Interviewer: The target is an ArsR-family transcriptional regulator from Micrococcaceae, with this sequence: MTAIFSMTPLRAEILRHLSISGGGVTSGDIGRALSVNYRTVGRHLALLEELGIVEANATEQRQGVHVRYRLNTENMKSAERALAKYLHGK

The starting binder is an antibody Fv: VH: QITLKESGPTLVKPTQTLTLTCTFSGFSQPISEMGASWIRQPPGKALEWLASILVGDGKIYNPSLKSRLTVTKDTSKNQVVLTMTNMDPVDTATYYCARVTQNGMDYWGQGTLVTVSS VL: DIQMTQSPSSLSTSVGDRVTITCRASQDVDGVLAWYQQKPGKAPKLLIYDADKLQSGVASRFSGSGSGTDFTFTISSLQPEDVATYFCQQYLDTPLTFGQGTKLEIK

In silico complex, binder last:
């Protein structure tokens, strides 16, 4: 799965923030912390969640709920290994 | 009084490296808790975003200029520094710094004109 | 990249008139759009964020509207102190991009 190679600089900063914060943060929390609009953050989190790199506390019903996100550390490690393999011709 | 002020050379020669400093004054929080952006405006042209440095010290560059730009914070001096390498006459512009937030750029410096001439 | 196109490029009108400036994005910016005022010789000032939210301390005669790709900035009753260049900016995605500006003058 090389889809993680579509990482943008901002998406990488969102991931870094999640790694540092220990999880349990909203898109608004991340936006304030990074000085980035929460809708921008939300678009990146949706992609990261689709890739399995980020987990949300609500997967189906989100209206009226403050969705909180955390890093899936095992999936992140797997994605990092996959990237390293790809870069070395695997 | 809340201000941002750009400082640095107003005249540089082609190929030289430009270093600009933005000093934050009068804010209740340190720059380690704020994002900043550098923006330029060539004479008669639209504003062009150059780089941002985020609260977490993440750095984001305009892809068209990324190889030439470095942005850093000096938190001990409440300063944000832009370095731009290999200056060319087309880089002549007024350079602004701004505080960037989740809701846009809410404080701007007055700008400094940088002329690149042989 | 998302290009921002403003119209008109300049405008001259009378005190008390309603002023309308438009901004068009080359793709949907999800309302993540700001309007700035820059008076001659002064720093730019944020007036409107998120397309239609008034920045704190900004006069209520200024407003914004629109969605998707088409946005409008309005001064309900032009005042002499409103002589300035106005520009839009999208901040949804990098590179952050600005409209070319609209120079507003009073007859």
């Amino acid at each position: 799965m090389t889809a993680i190679f579509s990482m943008t600089p901002l998406r990488a900063e969102i991931l870094r923030h999640l790694s540092i914060s220990g999880g349990g943060v909203t898109s608004g929390d991340i936006g304030r912390a990074l000085s980035v609009n929460y809708r921008t953050v939300g678009r990146h989190l949706a992609l990261l969640e689709e890739l399995g790199i980020v987990e949300a506390n609500a997967t189906e019903q989100r209206q009226g709920v403050h969705v909180r996100y955390r890093l899936n550390t095992e999936n992140m490690k797997s994605a990092e290994r996959a990237l390293a393999k790809y870069l070395h011709g695997k | 009084q809340i201000t941002l002020k750009e400082s640095g050379p107003t005249l540089v020669k082609p190929t030289q490296t430009l270093t600009l400093t933005c000093t934050f004054s009068g804010f209740s929080q340190p720059i380690s808790e704020m994002g900043a952006s550098w923006i330029r405006q060539p004479p008669g042209k639209a504003l062009e975003w150059l780089a941002s440095i985020l609260v977490g010290d993440g750095k984001i560059y305009n892809p068209s200029l990324k190889s030439r730009l470095t942005v850093t914070k000096d938190t001990s001096k409440n300063q944000v520094v832009l370095t731009m390498t290999n200056m060319d006459p087309v880089d002549t512009a007024t350079y602004y710094c701004a505080r960037v937030t989740q809701n846009g750029m809410d404080y701007w410096g007055q700008g400094t004109l940088v002329t690149v001439s042989s | 990249d998302i290009q921002m196109t403003q119209s008109p490029s300049s405008l001259s009108t009378s005190v008390g008139d309603r002023v309308t400036i438009t901004c068009r994005a080359s793709q949907d910016v999800d309302g993540v759009l700001a309007w700035y005022q820059q008076k001659p010789g002064k720093a730019p000032k944020l007036l409107i964020y998120d397309a239609d939210k008034l920045q704190s301390g900004v006069a209520s005669r200024f407003s914004g509207s629109g969605s998707g790709t088409d946005f409008t900035f309005t001064i309900s009753s032009l005042q002499p102190e409103d002589v300035a260049t106005y520009f839009c900016q999208q901040y949804l995605d990098t590179p952050l991009t600005f409209g070319q500006g609209t120079k507003l003058e009073i007859k």

Where does it sit?

Designer: On helical stretches of the target around Glu13, Leu34 and Arg39, and on the loop from Ser35 to Asn37. All structures and outcomes here are computed predictions, not measurements. Binder residues are labelled heavy or light and numbered sequentially along each chain; unlabelled residues are the target's.

Interviewer: Claim: heavy Leu54Val with heavy Gly58Tyr makes a better binder. Agree or disagree?

Designer: Disagree; predicted binding is worse. The shorter valine keeps Leu34 but trades Glu13 and Val36 for Ser35. The tyrosine lies against Leu10 and Glu13 and hydrogen-bonds to the Leu10 backbone, while heavy Gly56 loses its bond to Arg16. The new contacts apparently fail to compensate.

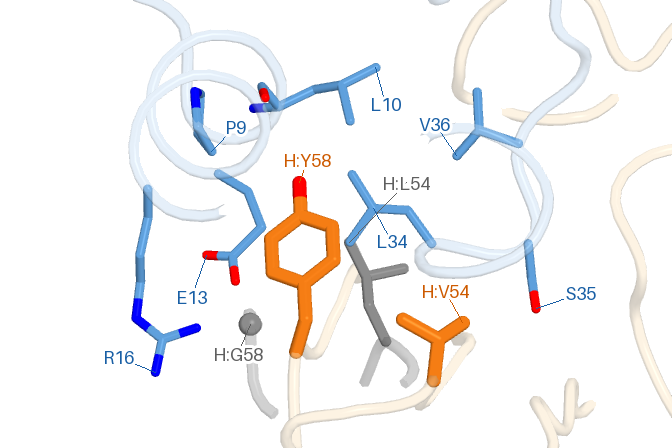
Heavy Leu54Val and Gly58Tyr near Leu10, Glu13 and Leu34, with old side chains gray, new ones orange and target residues blue. The close-ups each come from a single predicted structure, whose polar contacts are dashed; a bond that most other predictions lack is treated as absent in the text.

Interviewer: Does heavy Leu54Val with light Asp50Ala make the association less stable?

Designer: Yes, far less in the prediction, which finds no reliable pose. Alanine cannot reproduce the aspartate's hydrogen bond to Asn37, and that may compound the shortening of heavy Leu54.

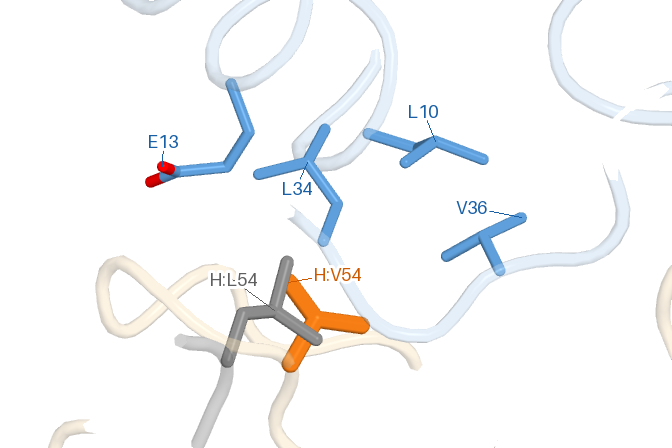
Heavy Leu54Val beside Glu13, Leu34 and Val36.

Interviewer: Do heavy Leu54Phe, heavy Val55Phe and light Leu92Thr compromise recognition?

Designer: Yes, modelled recognition suffers. Heavy Phe54 loses Glu13 and Val36, although heavy Phe55 adds a backbone bond to Ala33. Light Thr92 replaces packing against Thr40 and Arg43 with hydrogen bonds, so extra polar contacts need not mean improvement.

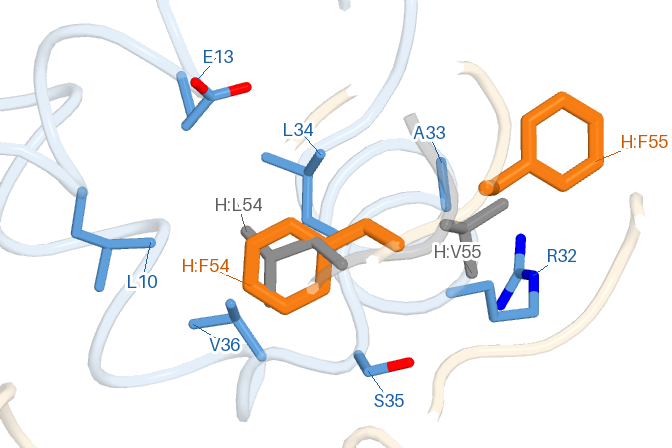
Heavy Leu54Phe and Val55Phe near Glu13, Ala33 and Leu34.

Interviewer: True or false: heavy Gln102Met with heavy Asn103Ser weakens binding.

Designer: True, as predicted. Methionine still rests against Arg32 and Val36 but lacks the amide that bonds to the Arg32 backbone. Serine gives up a glancing contact with Asn37, and heavy Val100 loses its backbone bond to Ser35.

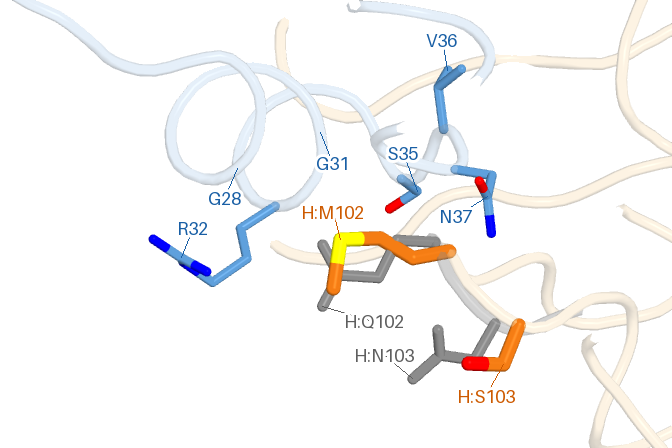
Heavy Gln102Met and Asn103Ser near Arg32, Val36 and Asn37.

Interviewer: Were the binder to carry heavy Val55Ile and Gly56Asn, how would it fare?

Designer: It is predicted to fare better, and replaces the start as the incumbent, on which variants are built. Isoleucine extends beyond Ala33 to Leu34 and Ser35, with a backbone bond to Leu34. Asparagine exchanges glycine's Arg16 bond for one to Glu13 and also meets Leu34. Together they seem to outweigh lost contacts from heavy Val100 to Ser35 and heavy Gln102 to Arg32.

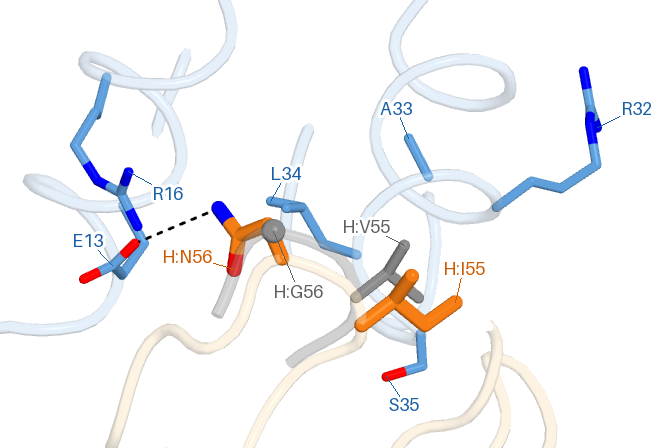
Heavy Val55Ile and Gly56Asn near Glu13, Leu34 and Ser35.

Interviewer: What do heavy Leu54Ile, light Asp30Tyr and light Val32Asn do to affinity?

Designer: They sharply reduce predicted affinity, leaving the pose uncertain. Tyrosine removes the charge that pairs with Arg43, asparagine makes a contact with Asn37 and Arg39 polar, and isoleucine alters the branching beside Leu34. Any could be responsible.

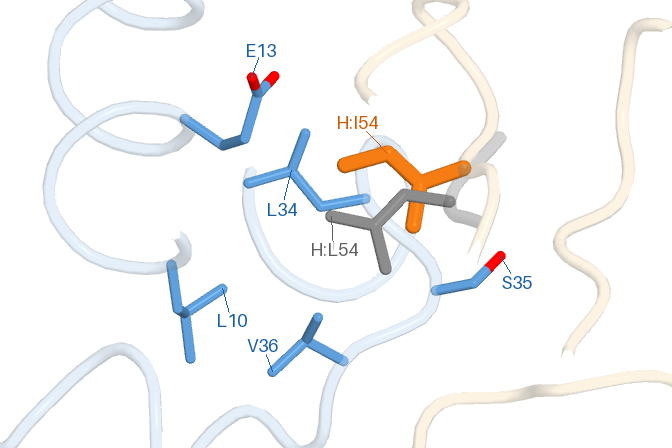
Heavy Leu54Ile beside Glu13, Leu34 and Val36.

Interviewer: Claim: heavy Asn103Pro with light Asp30Gly beats the incumbent. Agree?

Designer: Disagree; it is predicted to be about equal, so the incumbent stays. Glycine loses the Arg43 salt bridge and Arg39 contacts, and proline makes no lasting contact. Elsewhere, hydrogen bonds to Glu13 and Thr40 vanish while heavy Val100 and Gln102 gain others, perhaps balancing the losses.

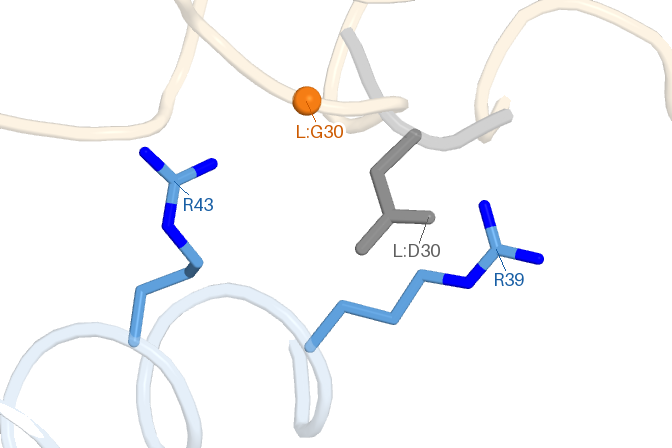
Light Asp30Gly near Arg39 and Arg43.

Interviewer: Does heavy Leu54His with light Val32Gln destabilize the association?

Designer: Yes, greatly, according to the prediction. Both substitutions put polar groups where aliphatic side chains meet the target, around Leu34 and Asn37 respectively. Disrupted packing is plausible, but there is no dependable pose to confirm it.

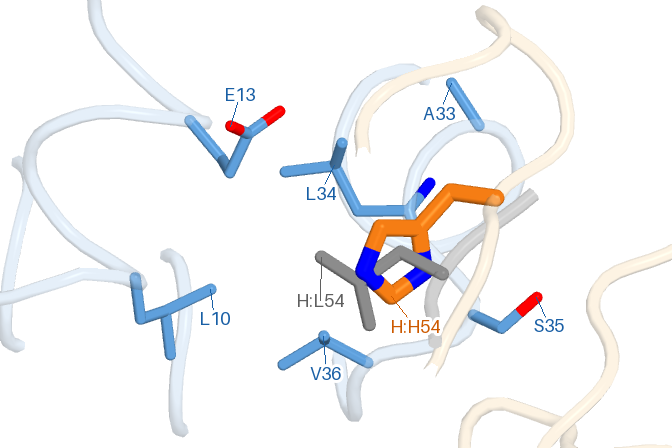
Heavy Leu54His beside Glu13, Leu34 and Val36.

Interviewer: Is recognition compromised by heavy Leu54Arg and Val100Tyr?

Designer: Yes, predicted recognition is far poorer. Arginine forms a salt bridge with Glu13 and tyrosine engages Ser35, but heavy Ile55 loses its hold on Leu34 and Ser35. The larger residues may displace a useful neighbour.

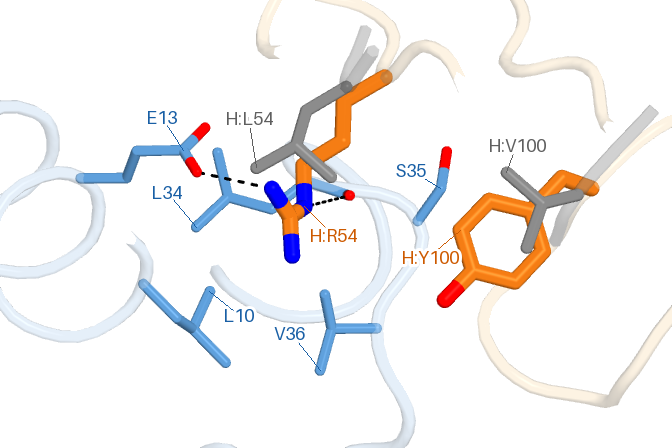
Heavy Leu54Arg and Val100Tyr near Glu13, Leu34 and Ser35.

Interviewer: True or false: heavy Gly58Lys, heavy Gln102Tyr and light Asp30Trp make a weaker binder.

Designer: True, much weaker by computation, with no trustworthy placement. All add bulk, near Glu13, Asn37 and Arg39 respectively, and tryptophan cannot form the salt bridge to Arg43. Crowding is a possible cause.

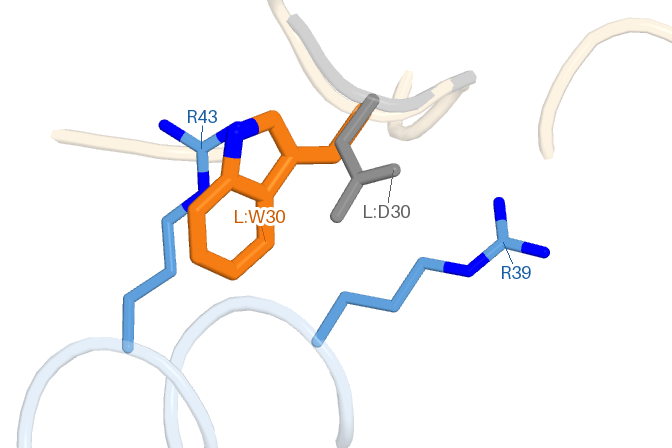
Light Asp30Trp near Arg39 and Arg43, overlaid on the earlier design's pose.

Interviewer: How would heavy Lys59Asn, heavy Thr101Leu and light Asp30Thr fare against the incumbent?

Designer: Far worse, the prediction says. Both heavy positions only graze the target, before and after. Light Thr30 keeps the backbone bond to Arg39 but loses the packing there and the Arg43 salt bridge. Since the glycine variant loses these too and holds level, the contacts don't explain so large a drop.

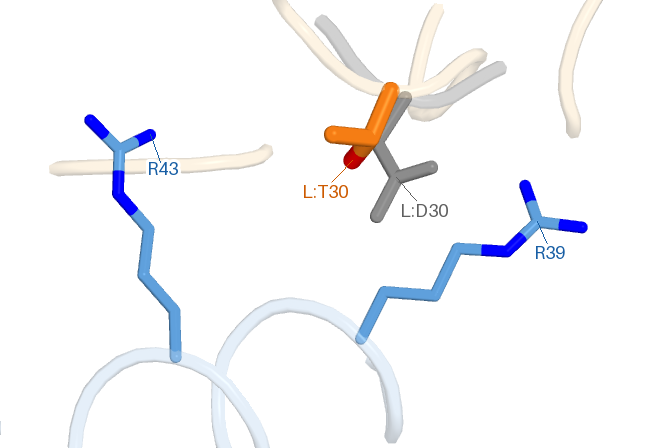
Light Asp30Thr near Arg39 and Arg43.

Interviewer: What happens to affinity with heavy Gly35Arg and Ile55Val?

Designer: Predicted affinity rises, and this becomes the incumbent. Where glycine scarcely reaches Ser35, the long arginine lies against it and hydrogen-bonds to its backbone. The restored valine keeps only Leu34 packing, while heavy Leu54 gains Pro9 and Leu10. Gripping the loop backbone may help, though neither substitution is tested alone.

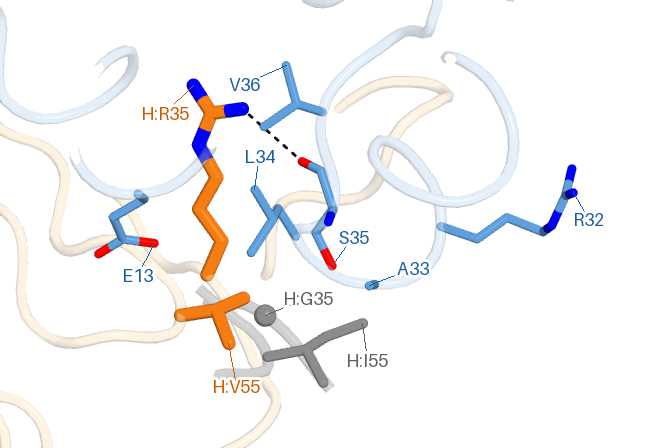
Heavy Ile55Val and Gly35Arg near Ala33, Leu34 and Ser35.

Interviewer: Claim: heavy Arg35Tyr, heavy Gly58Leu and light Val32Tyr improve binding. Agree or disagree?

Designer: Disagree; computed binding is far worse, and the pose is unresolved. The arginine that holds Ser35 is gone, leucine enlarges a glycine whose backbone now bonds to Glu13, and a large ring replaces the valine beside Asn37 and Arg39. Their effects cannot be separated.

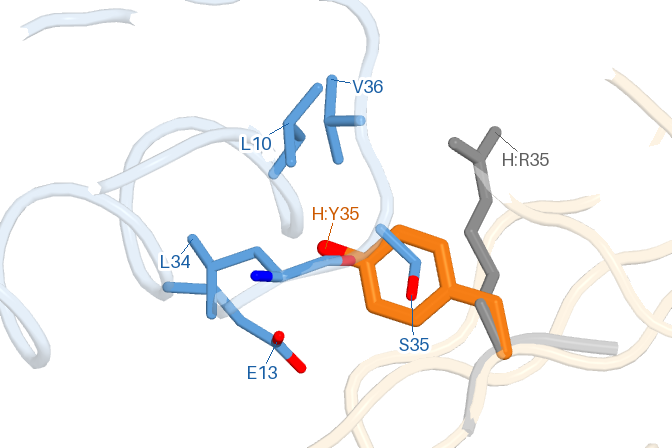
Heavy Arg35Tyr near Leu34 and Ser35, overlaid on the earlier design's pose.

Interviewer: Do heavy Asn56Gly, light Leu92Phe and light Pro95Val make the association less stable?

Designer: No, modelled stability increases, and all three are carried forward. Phenylalanine spreads across Thr40 as well as Arg39 and Arg43, whose long side chains can suit a flat ring. Glycine gives up Arg16 but keeps the backbone bond to Glu13. Light Val95, like the proline, has no persistent contact, yet neighbouring light Thr94 now meets Leu10, possibly through a shift in their loop.

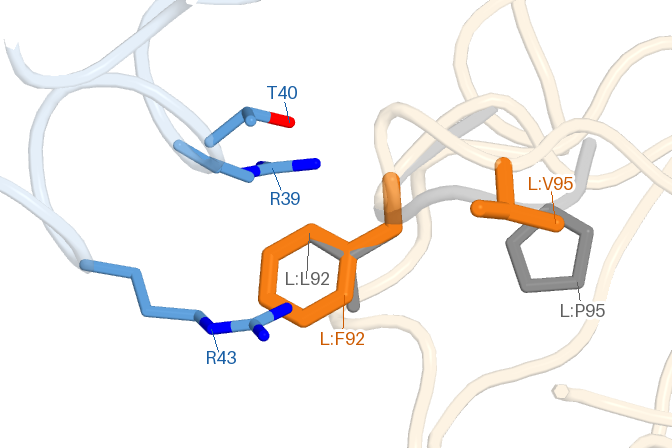
Light Leu92Phe and Pro95Val with Arg39, Thr40 and Arg43.

Interviewer: Do heavy Gly58Lys, Lys59Leu and Gln102Tyr compromise recognition?

Designer: Yes, severely in the prediction, and no convincing pose emerges. Heavy Lys59 only brushes Pro9, so suspicion falls more on crowding at Glu13 from the new lysine, or at Arg32 and Val36 from the tyrosine.

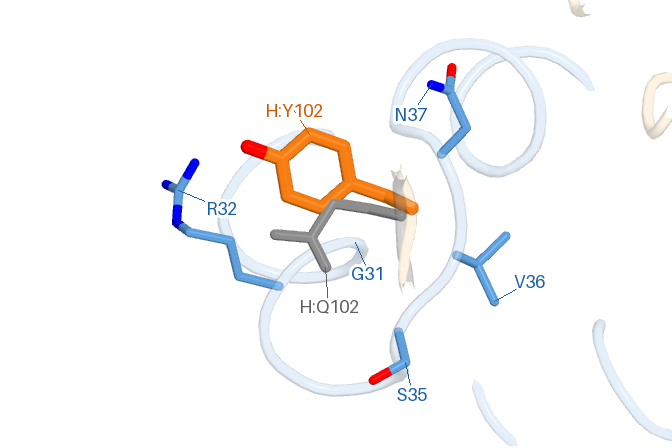
Heavy Gln102Tyr near Arg32, Val36 and Asn37, overlaid on the earlier design's pose.

Interviewer: True or false: heavy Gly56Ile, Val100Ile and Thr101Tyr weaken binding.

Designer: True, expected binding is far weaker. Heavy Ile56 retains the backbone bond and adds packing against Glu13 and Arg16, while the other two remain marginal at Ser35. Light Phe92 loses Arg39, but the contacts hardly account for the size of the decline.

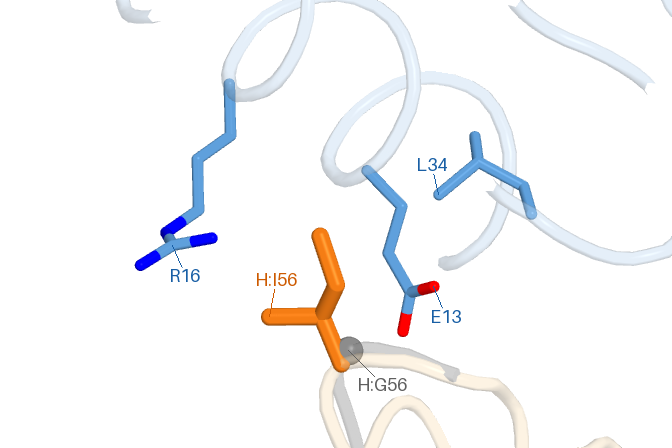
Heavy Gly56Ile near Glu13, Arg16 and Leu34.

Interviewer: With light Asp30Ser and Val32Tyr, how would the binder fare?

Designer: It is predicted to fare far worse, without a settled pose. Serine removes a negative charge near Arg39, and tyrosine may be too large for the valine's place against Asn37 and Arg39.

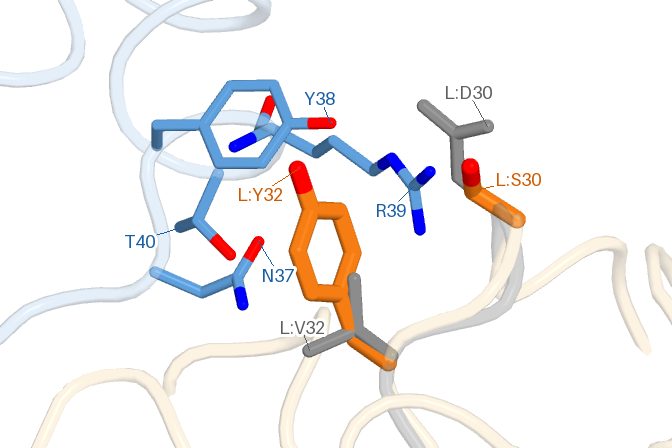
Light Val32Tyr and Asp30Ser near Asn37 and Arg39, overlaid on the earlier design's pose.

Interviewer: What do heavy Gln102Trp and light Asp30Trp do to affinity?

Designer: They greatly reduce computed affinity. Heavy Trp102 covers more of the loop from Ser35 to Asn37, but light Tyr91 loses Asn37. Light Trp30 abandons Arg39, backbone bond included, for Arg43. The rings may gain surface at the expense of better-fitting contacts.

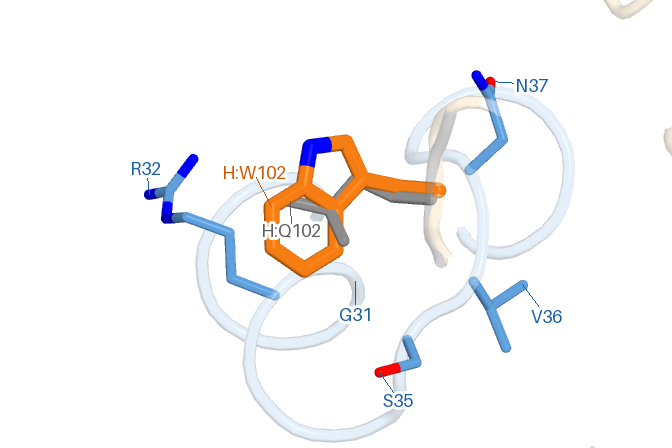
Heavy Gln102Trp near Arg32, Ser35, Val36 and Asn37.

Interviewer: Which design is best overall?

Designer: The incumbent carrying heavy Gly35Arg, light Leu92Phe and light Pro95Val, with heavy Val55 and Gly56 back as they began. It is predicted to bind far better than the start, with a confidently modelled interface: VH: QITLKESGPTLVKPTQTLTLTCTFSGFSQPISEMRASWIRQPPGKALEWLASILVGDGKIYNPSLKSRLTVTKDTSKNQVVLTMTNMDPVDTATYYCARVTQNGMDYWGQGTLVTVSS VL: DIQMTQSPSSLSTSVGDRVTITCRASQDVDGVLAWYQQKPGKAPKLLIYDADKLQSGVASRFSGSGSGTDFTFTISSLQPEDVATYFCQQYFDTVLTFGQGTKLEIK

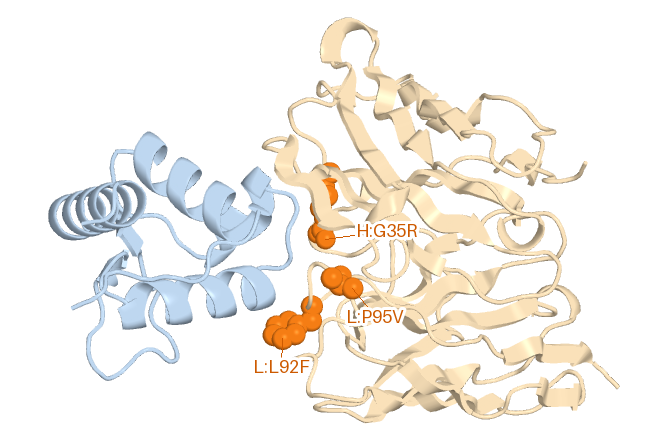
The final complex, with the target pale blue, the binder pale orange and side chains that differ from the start as orange spheres.

Interviewer: What does this target want from a binder?

Designer: The predictions favor hydrogen bonds to its loop: heavy Arg35 to Ser35, and light Asp50 and the heavy Gln102 backbone to Asn37, with light Val32 and Tyr91 packed alongside. Around Pro9, Leu10 and Leu34 they favor aliphatic heavy Leu54, Val55 and Ile60, while the backbone of heavy Gly56, Asp57 and Gly58 holds Glu13. Along Arg39, Thr40 and Arg43 they favor aromatic light Phe92, supported at Arg39 by light Asp30, although one variant tolerates glycine there.

They disfavor replacing heavy Leu54, heavy Gly58, heavy Gln102 or light Val32, and putting large rings at light position 30. Because the substitutions come in groups, these preferences are inferences, but added bulk repeatedly fares worse even when it adds contacts.